Side-chain replacements in a minibinder against a DUF6922 protein

The target was a DUF6922 domain-containing protein from Eubacteriales: MDGRYKIPVWLYSLFWDVNPREVDLSRNSTLVIERVLNEGDQKALKWLFRTYTEDEIRQAVLHSRSLSLKTARCWQNYFNLKEEAMRCFGMYSTGPATSYSPEL

The starting minibinder had 87 residues: SSEEDVRFLKRHIAAFERAAAYGEAHNEYGPAAIMALLAVAFFVEKMADRTRAAGERLSPEAKKLLRQLIRNLASVGIETPLAKFLN

Folding the sequences together gives this model.
Amino acid sequence: MDGRYKIPVWLYSLFWDVNPREVDLSRNSTLVIERVLNEGDQKALKWLFRTYTEDEIRQAVLHSRSLSLKTARCWQNYFNLKEEAMRCFGMYSTGPATSYSPEL
Amino acid sequence: SSEEDVRFLKRHIAAFERAAAYGEAHNEYGPAAIMALLAVAFFVEKMADRTRAAGERLSPEAKKLLRQLIRNLASVGIETPLAKFLN
């Protein structure tokens, strides 16, 4: 496995929940993209845009369960996407109160 | 081709306008909005690099659109290396 399919070492802190040396940029592209969009600084984002095509980023935006609301809205607007097409918006919604209260 | 470059630039000008409107509607350009505006600049640079690497120059119409995009980016405080492609 050559190094161009691996996360650069300076990005390792974004992948605190896995072994970052085992993250593959191709097989794990959705994880990498969503994490950098949610939590990356400008340097991480420039690296992301050099590493992935616009379409690969669009696909990750569509399929991610984990975009924060602010990130999701921004990239929804950038890509001109319908809310219904984005998986993450189904993860935020609750109906009026019935399943929202953890005490119930 | 020059038609593809023009379509790409028009699409990215529209993407700029949507991201900028989002940032303005929230009373500031938030970090995500700024990064989306930077993404516009980066993907356009990538397209222009590919055209030049193919031995071509941007058409007059594509250059007009690129000048518009450079002005748009400057208006939100984003400097870019894109002016080199106007030659």

Every structure and outcome below reflects a computed view of the interface, and none was measured in a laboratory.

The first step was V40→Y, in the binder's second helix, where valine rested against target Y78. The prediction flagged a large loss of affinity, so the starting design remained the parent sequence, the one on which the next replacement was made. The variant could not be placed on the target with confidence, leaving its contacts unknown. A tyrosine ring may have been too bulky for the space beside Y78.

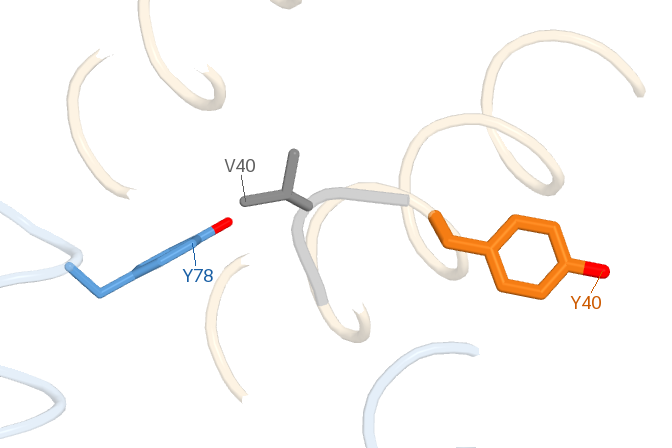
V40→Y laid onto the earlier design's pose near target Y78, with the old side chain in gray, the new one in orange and the target residue in blue. Dashes in these pictures mark polar contacts in a single prediction; a bond that most other predictions lack is treated as absent in the text.

F42→Y added a hydroxyl to a second-helix ring that lay against target F49. Predicted affinity was about level, and F42 stayed. The tyrosine kept that contact and also reached target R50, suggesting that the shared ring did the useful work.

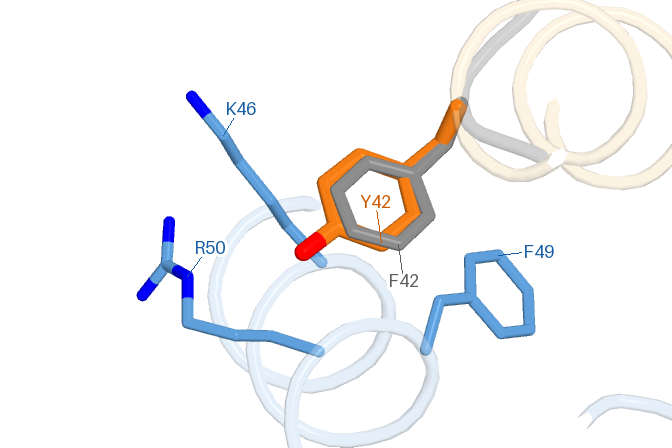
F42→Y with target K46, F49 and R50.

R18→K changed a first-helix arginine that hydrogen-bonded to the backbone of target N77 and Y78 and leaned on N80. The modelled interface became weaker, and R18 was retained. Lysine touched target N77 and hydrogen-bonded to N80, but made neither backbone bond. Since both residues are positive, the difference probably lay in arginine's broad guanidinium group, which can bridge neighbouring carbonyls.

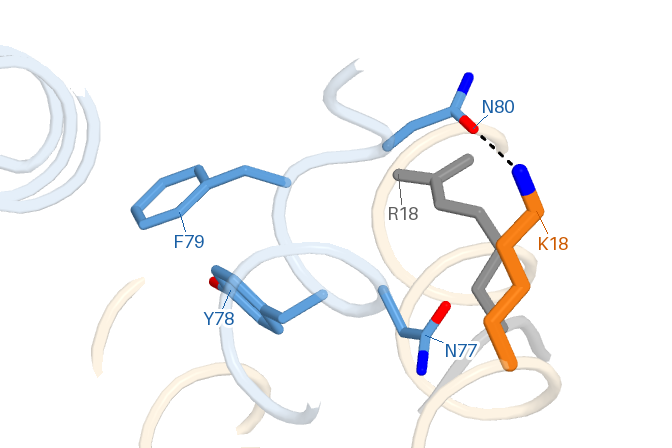
R18→K with target N77, Y78, F79 and N80.

A36→S altered a second-helix alanine nestled against target W75 and Y78. This variant was expected to bind more tightly and became the parent sequence. Serine touched the same two rings, so the contacts did not explain the gain, though there was evidently room for a small polar group.

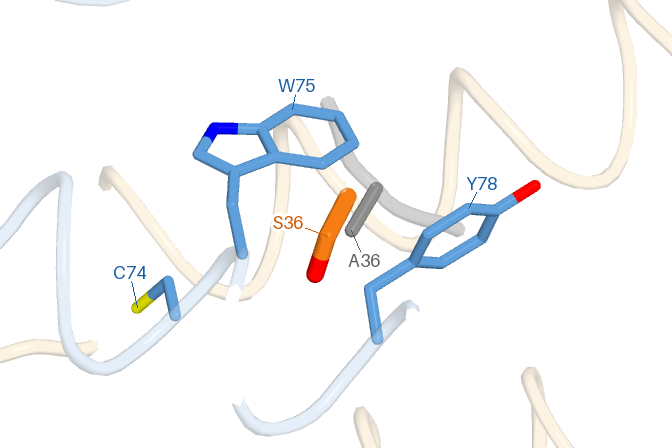
A36→S with target C74, W75 and Y78.

Farther along that helix, binder K46→H replaced a lysine that donated a hydrogen bond to the backbone of target F49. Predicted engagement was severely impaired, and the lysine stayed. Histidine lost the bond and only grazed target R50. Elsewhere, binder H12 switched its hydrogen bond from target E54 to Y78, while binder E45 and D49 gained salt bridges to target R50. A shorter, mostly neutral ring probably could not supply lysine's reach or charge.

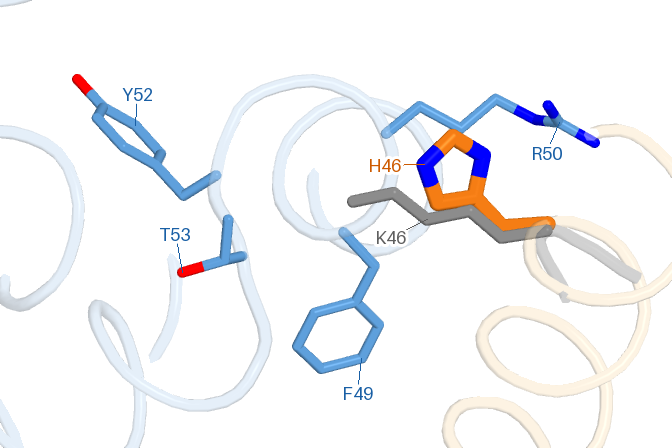
Binder K46→H with target F49, R50, Y52 and T53.

K46→Q put glutamine in place of the same binder lysine, the partner of the target F49 backbone. A large affinity loss was predicted, and the parent sequence was unchanged. Glutamine kept the hydrogen bond, although binder R18, Y29 and S36 lost contacts with target N77, R73 and Y78, respectively. The bond alone therefore seemed insufficient, and both replacements at this position pointed to a need for a long, positive side chain.

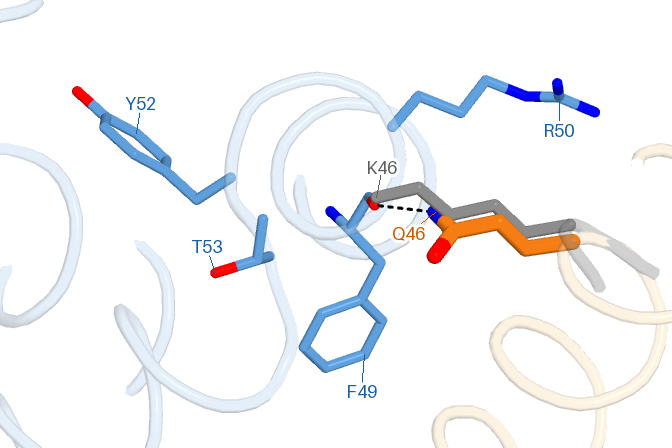
Binder K46→Q with target F49, R50, Y52 and T53.

A19→V enlarged a first-helix residue that only brushed target N77. The result was a large predicted gain in affinity, and V19 joined S36 in the parent sequence. Valine settled against target N77 and Y78, plausibly filling a gap that alanine had left open. Other contacts shifted too: binder S36 gained a hydrogen bond to target W75 while losing touch with Y78, and binder Y29 reached target L69.

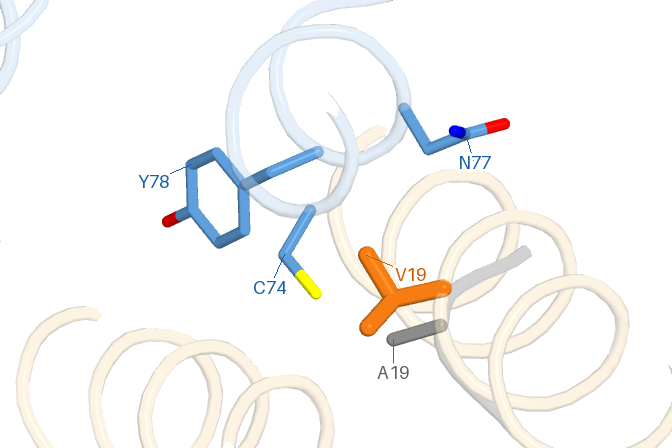
A19→V with target C74, N77 and Y78.

E28→D shortened a second-helix acid that made glancing contact with target K70. The computed interface was neither clearly stronger nor weaker, so E28 remained. The aspartate formed a backbone hydrogen bond with K70, while binder Y29 lost its contact with target L69. Either acid appeared acceptable beside this target lysine.

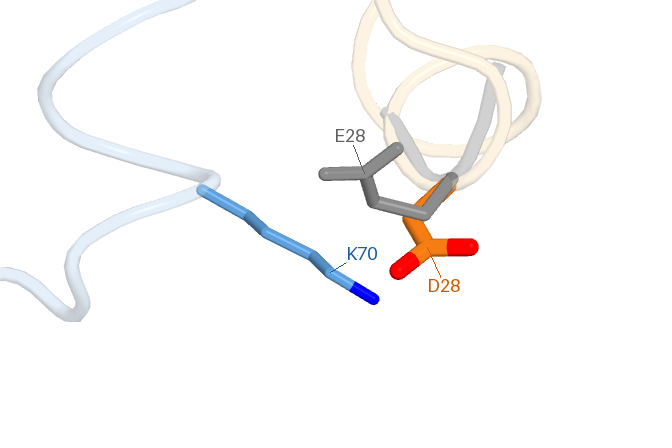
E28→D with target K70.

Y22→F removed the hydroxyl from a first-helix ring lying against target R73 and N77. The variant was expected to bind about as tightly as the parent sequence and was not adopted. Phenylalanine held both contacts and added target C74, which suggested that the hydroxyl contributed little.

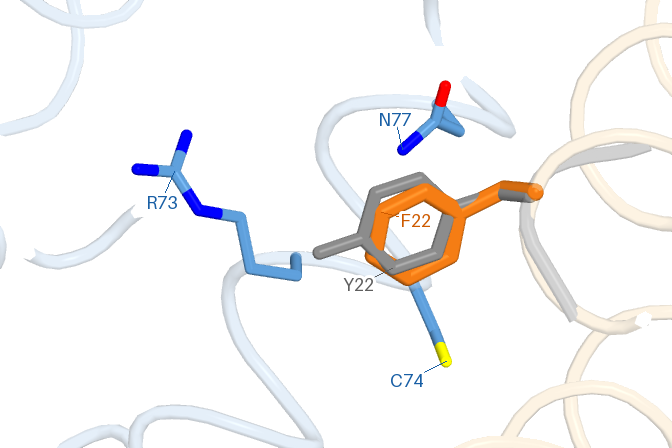
Y22→F with target R73, C74 and N77.

A15→S added a hydroxyl to a first-helix alanine that sat against target Y78. Modelled engagement was essentially preserved, and A15 stayed. Serine still touched Y78 and also hydrogen-bonded to its backbone, but the salt bridge between binder R11 and target E54 disappeared. The two changes may have offset each other, or the new bond may simply have repaid the cost of taking the hydroxyl out of water.

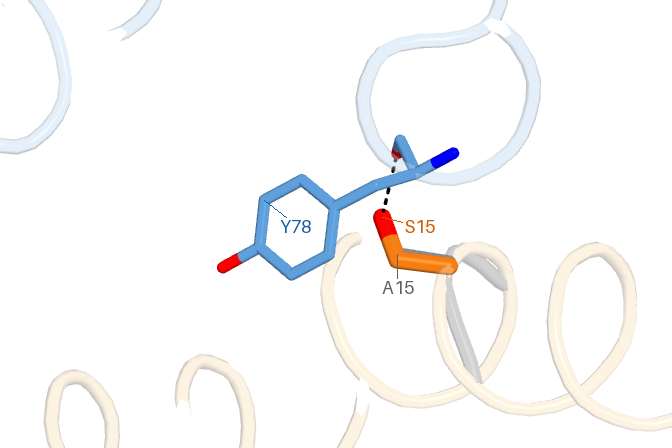
A15→S with target Y78.

V19→M lengthened the first-helix side chain seated against target N77 and Y78. The prediction signalled a steep drop in affinity, and V19 was kept. Methionine touched the same residues, but binder R18 lost its packing against target N77, and binder Y29 came away from target L69 and K70. New contacts elsewhere did not compensate. With alanine apparently too small and methionine too long, this site seemed to suit a compact, branched group.

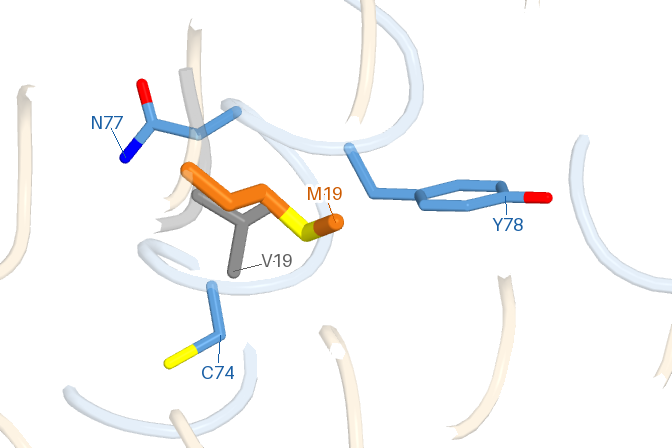
V19→M with target C74, N77 and Y78.

A32→M extended a second-helix alanine that was only just in reach of target K70 and C74. Predicted affinity was near parity, and A32 remained. Methionine made fuller contact with both, and binder M35 gained contacts with target D41 and Q42. The extra packing may have been balanced by the cost of ordering a flexible chain.

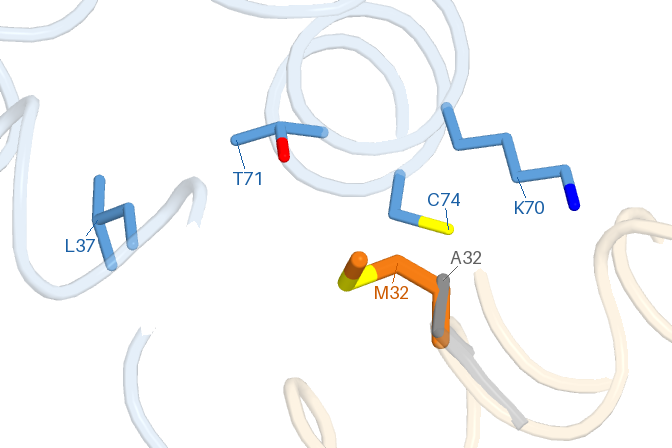
A32→M with target L37, K70, T71 and C74.

A32→Q gave the same alanine, at the fringe of target K70 and C74, a long polar replacement. The modelled interface stayed about as strong, and alanine was again retained. Glutamine lay against both residues and hydrogen-bonded to target T71, while binder Y29 lost touch with target L69. This position seemed to tolerate different sizes and polarities without rewarding added contacts.

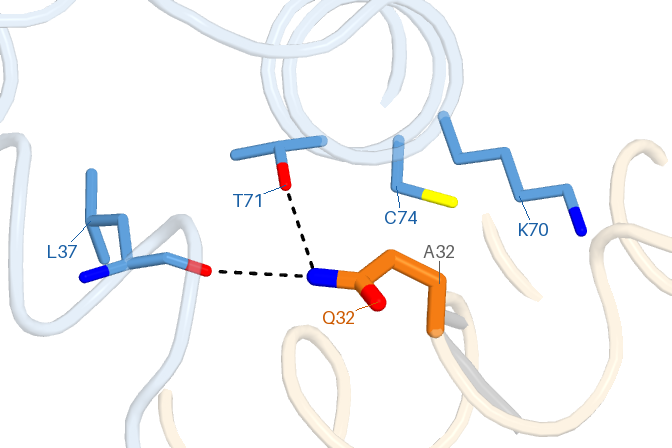
A32→Q with target L37, K70, T71 and C74.

F43→A removed a second-helix ring that pressed against target F49, E54 and I57. The variant was expected to bind more tightly, and A43 entered the parent sequence. Alanine touched only F49, but binder M35 now reached target D41, and binder F42 met target Q42 and L45. Binder R11 lost its salt bridge, S36 its hydrogen bond and Y29 its contact with target L69. Removing the ring may have let the rest of the helix seat better, outweighing those losses.

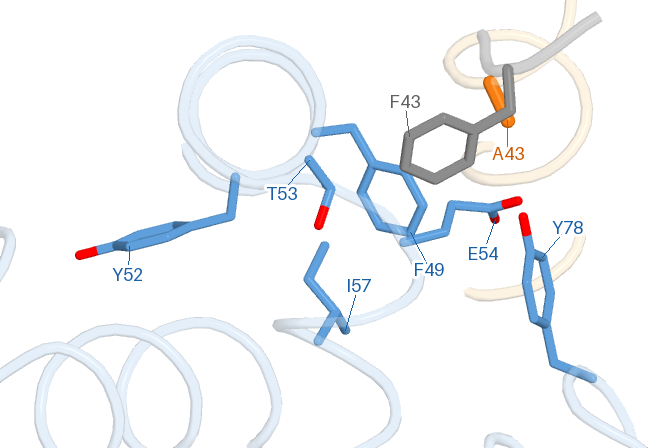
F43→A with target F49, Y52, T53, E54, I57 and Y78.

V40→E introduced an acid where the second-helix valine met target Y78. Predicted engagement was impaired, so V40 stayed. Glutamate still touched Y78, and contacts were gained elsewhere, including the salt bridge from binder R11 to target E54, so the contacts alone did not explain the loss. Partly burying a charge may have been costly. Together with the tyrosine variant, this suggested a preference for a small nonpolar residue.

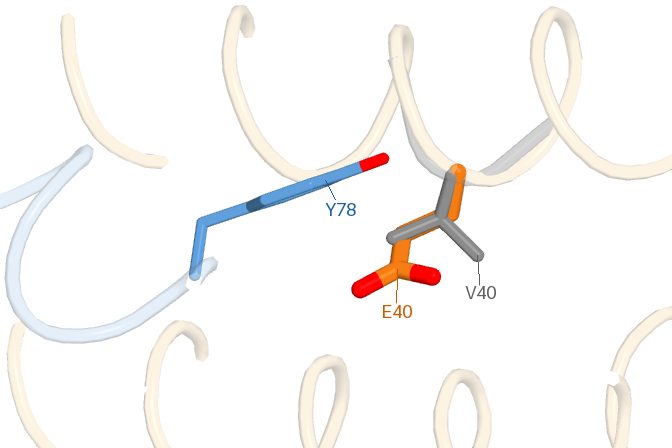
V40→E with target Y78.

M35→F placed a ring where a second-helix methionine rested on target D41 and L45. The prediction indicated little change in affinity, and M35 was kept. Phenylalanine held those contacts and added target L37 and G40, while binder S36 regained its hydrogen bond to target W75. Either large hydrophobic side chain seemed to cover this patch adequately.

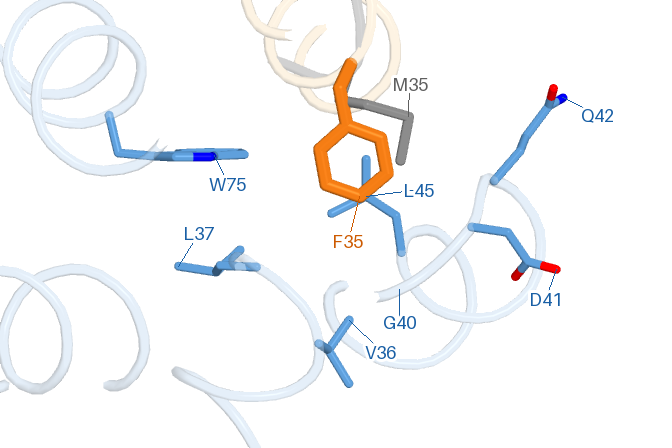
M35→F with target V36, L37, G40, D41, Q42, L45 and W75.

The best design in the series combined A19→V, A36→S and F43→A. It ranked far above the start in the predictions, and its interface was modelled with confidence.

Its sequence was: SSEEDVRFLKRHIAAFERVAAYGEAHNEYGPAAIMSLLAVAFAVEKMADRTRAAGERLSPEAKKLLRQLIRNLASVGIETPLAKFLN

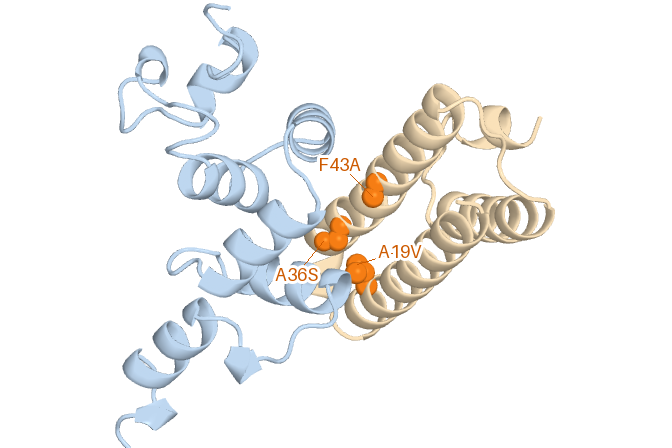
The whole final complex, with the target in pale blue, the binder in pale orange and the side chains that differ from the start as orange spheres.

Overall, the predictions favored two binder helices fitted closely to the target's aromatic F49, W75 and Y78, with compact side chains facing those rings. On the binder, that meant valine at 19 and 40, serine over alanine at 36, alanine over phenylalanine at 43, and either alanine or serine at 15. Binder A39 touched all three rings but was never varied. Long, positive side chains were favored where the binder reached the target's backbone, with R18 bonding to target N77 and Y78, and binder K46 to target F49 and Y52.

Other binder positions were more permissive, accepting either tyrosine or phenylalanine at 22 and 42, either acid at 28, methionine or phenylalanine at 35, and short or long residues at 32. In the final model, binder E45 and D49 also formed salt bridges with target R50, and binder H12 hydrogen-bonded to target E54, though their contributions went untested. The predictions argued against a long chain at binder position 19, bulk or negative charge at 40, lysine at 18, and histidine or glutamine at 46. They rewarded side chains of the right size more consistently than they rewarded additional contacts.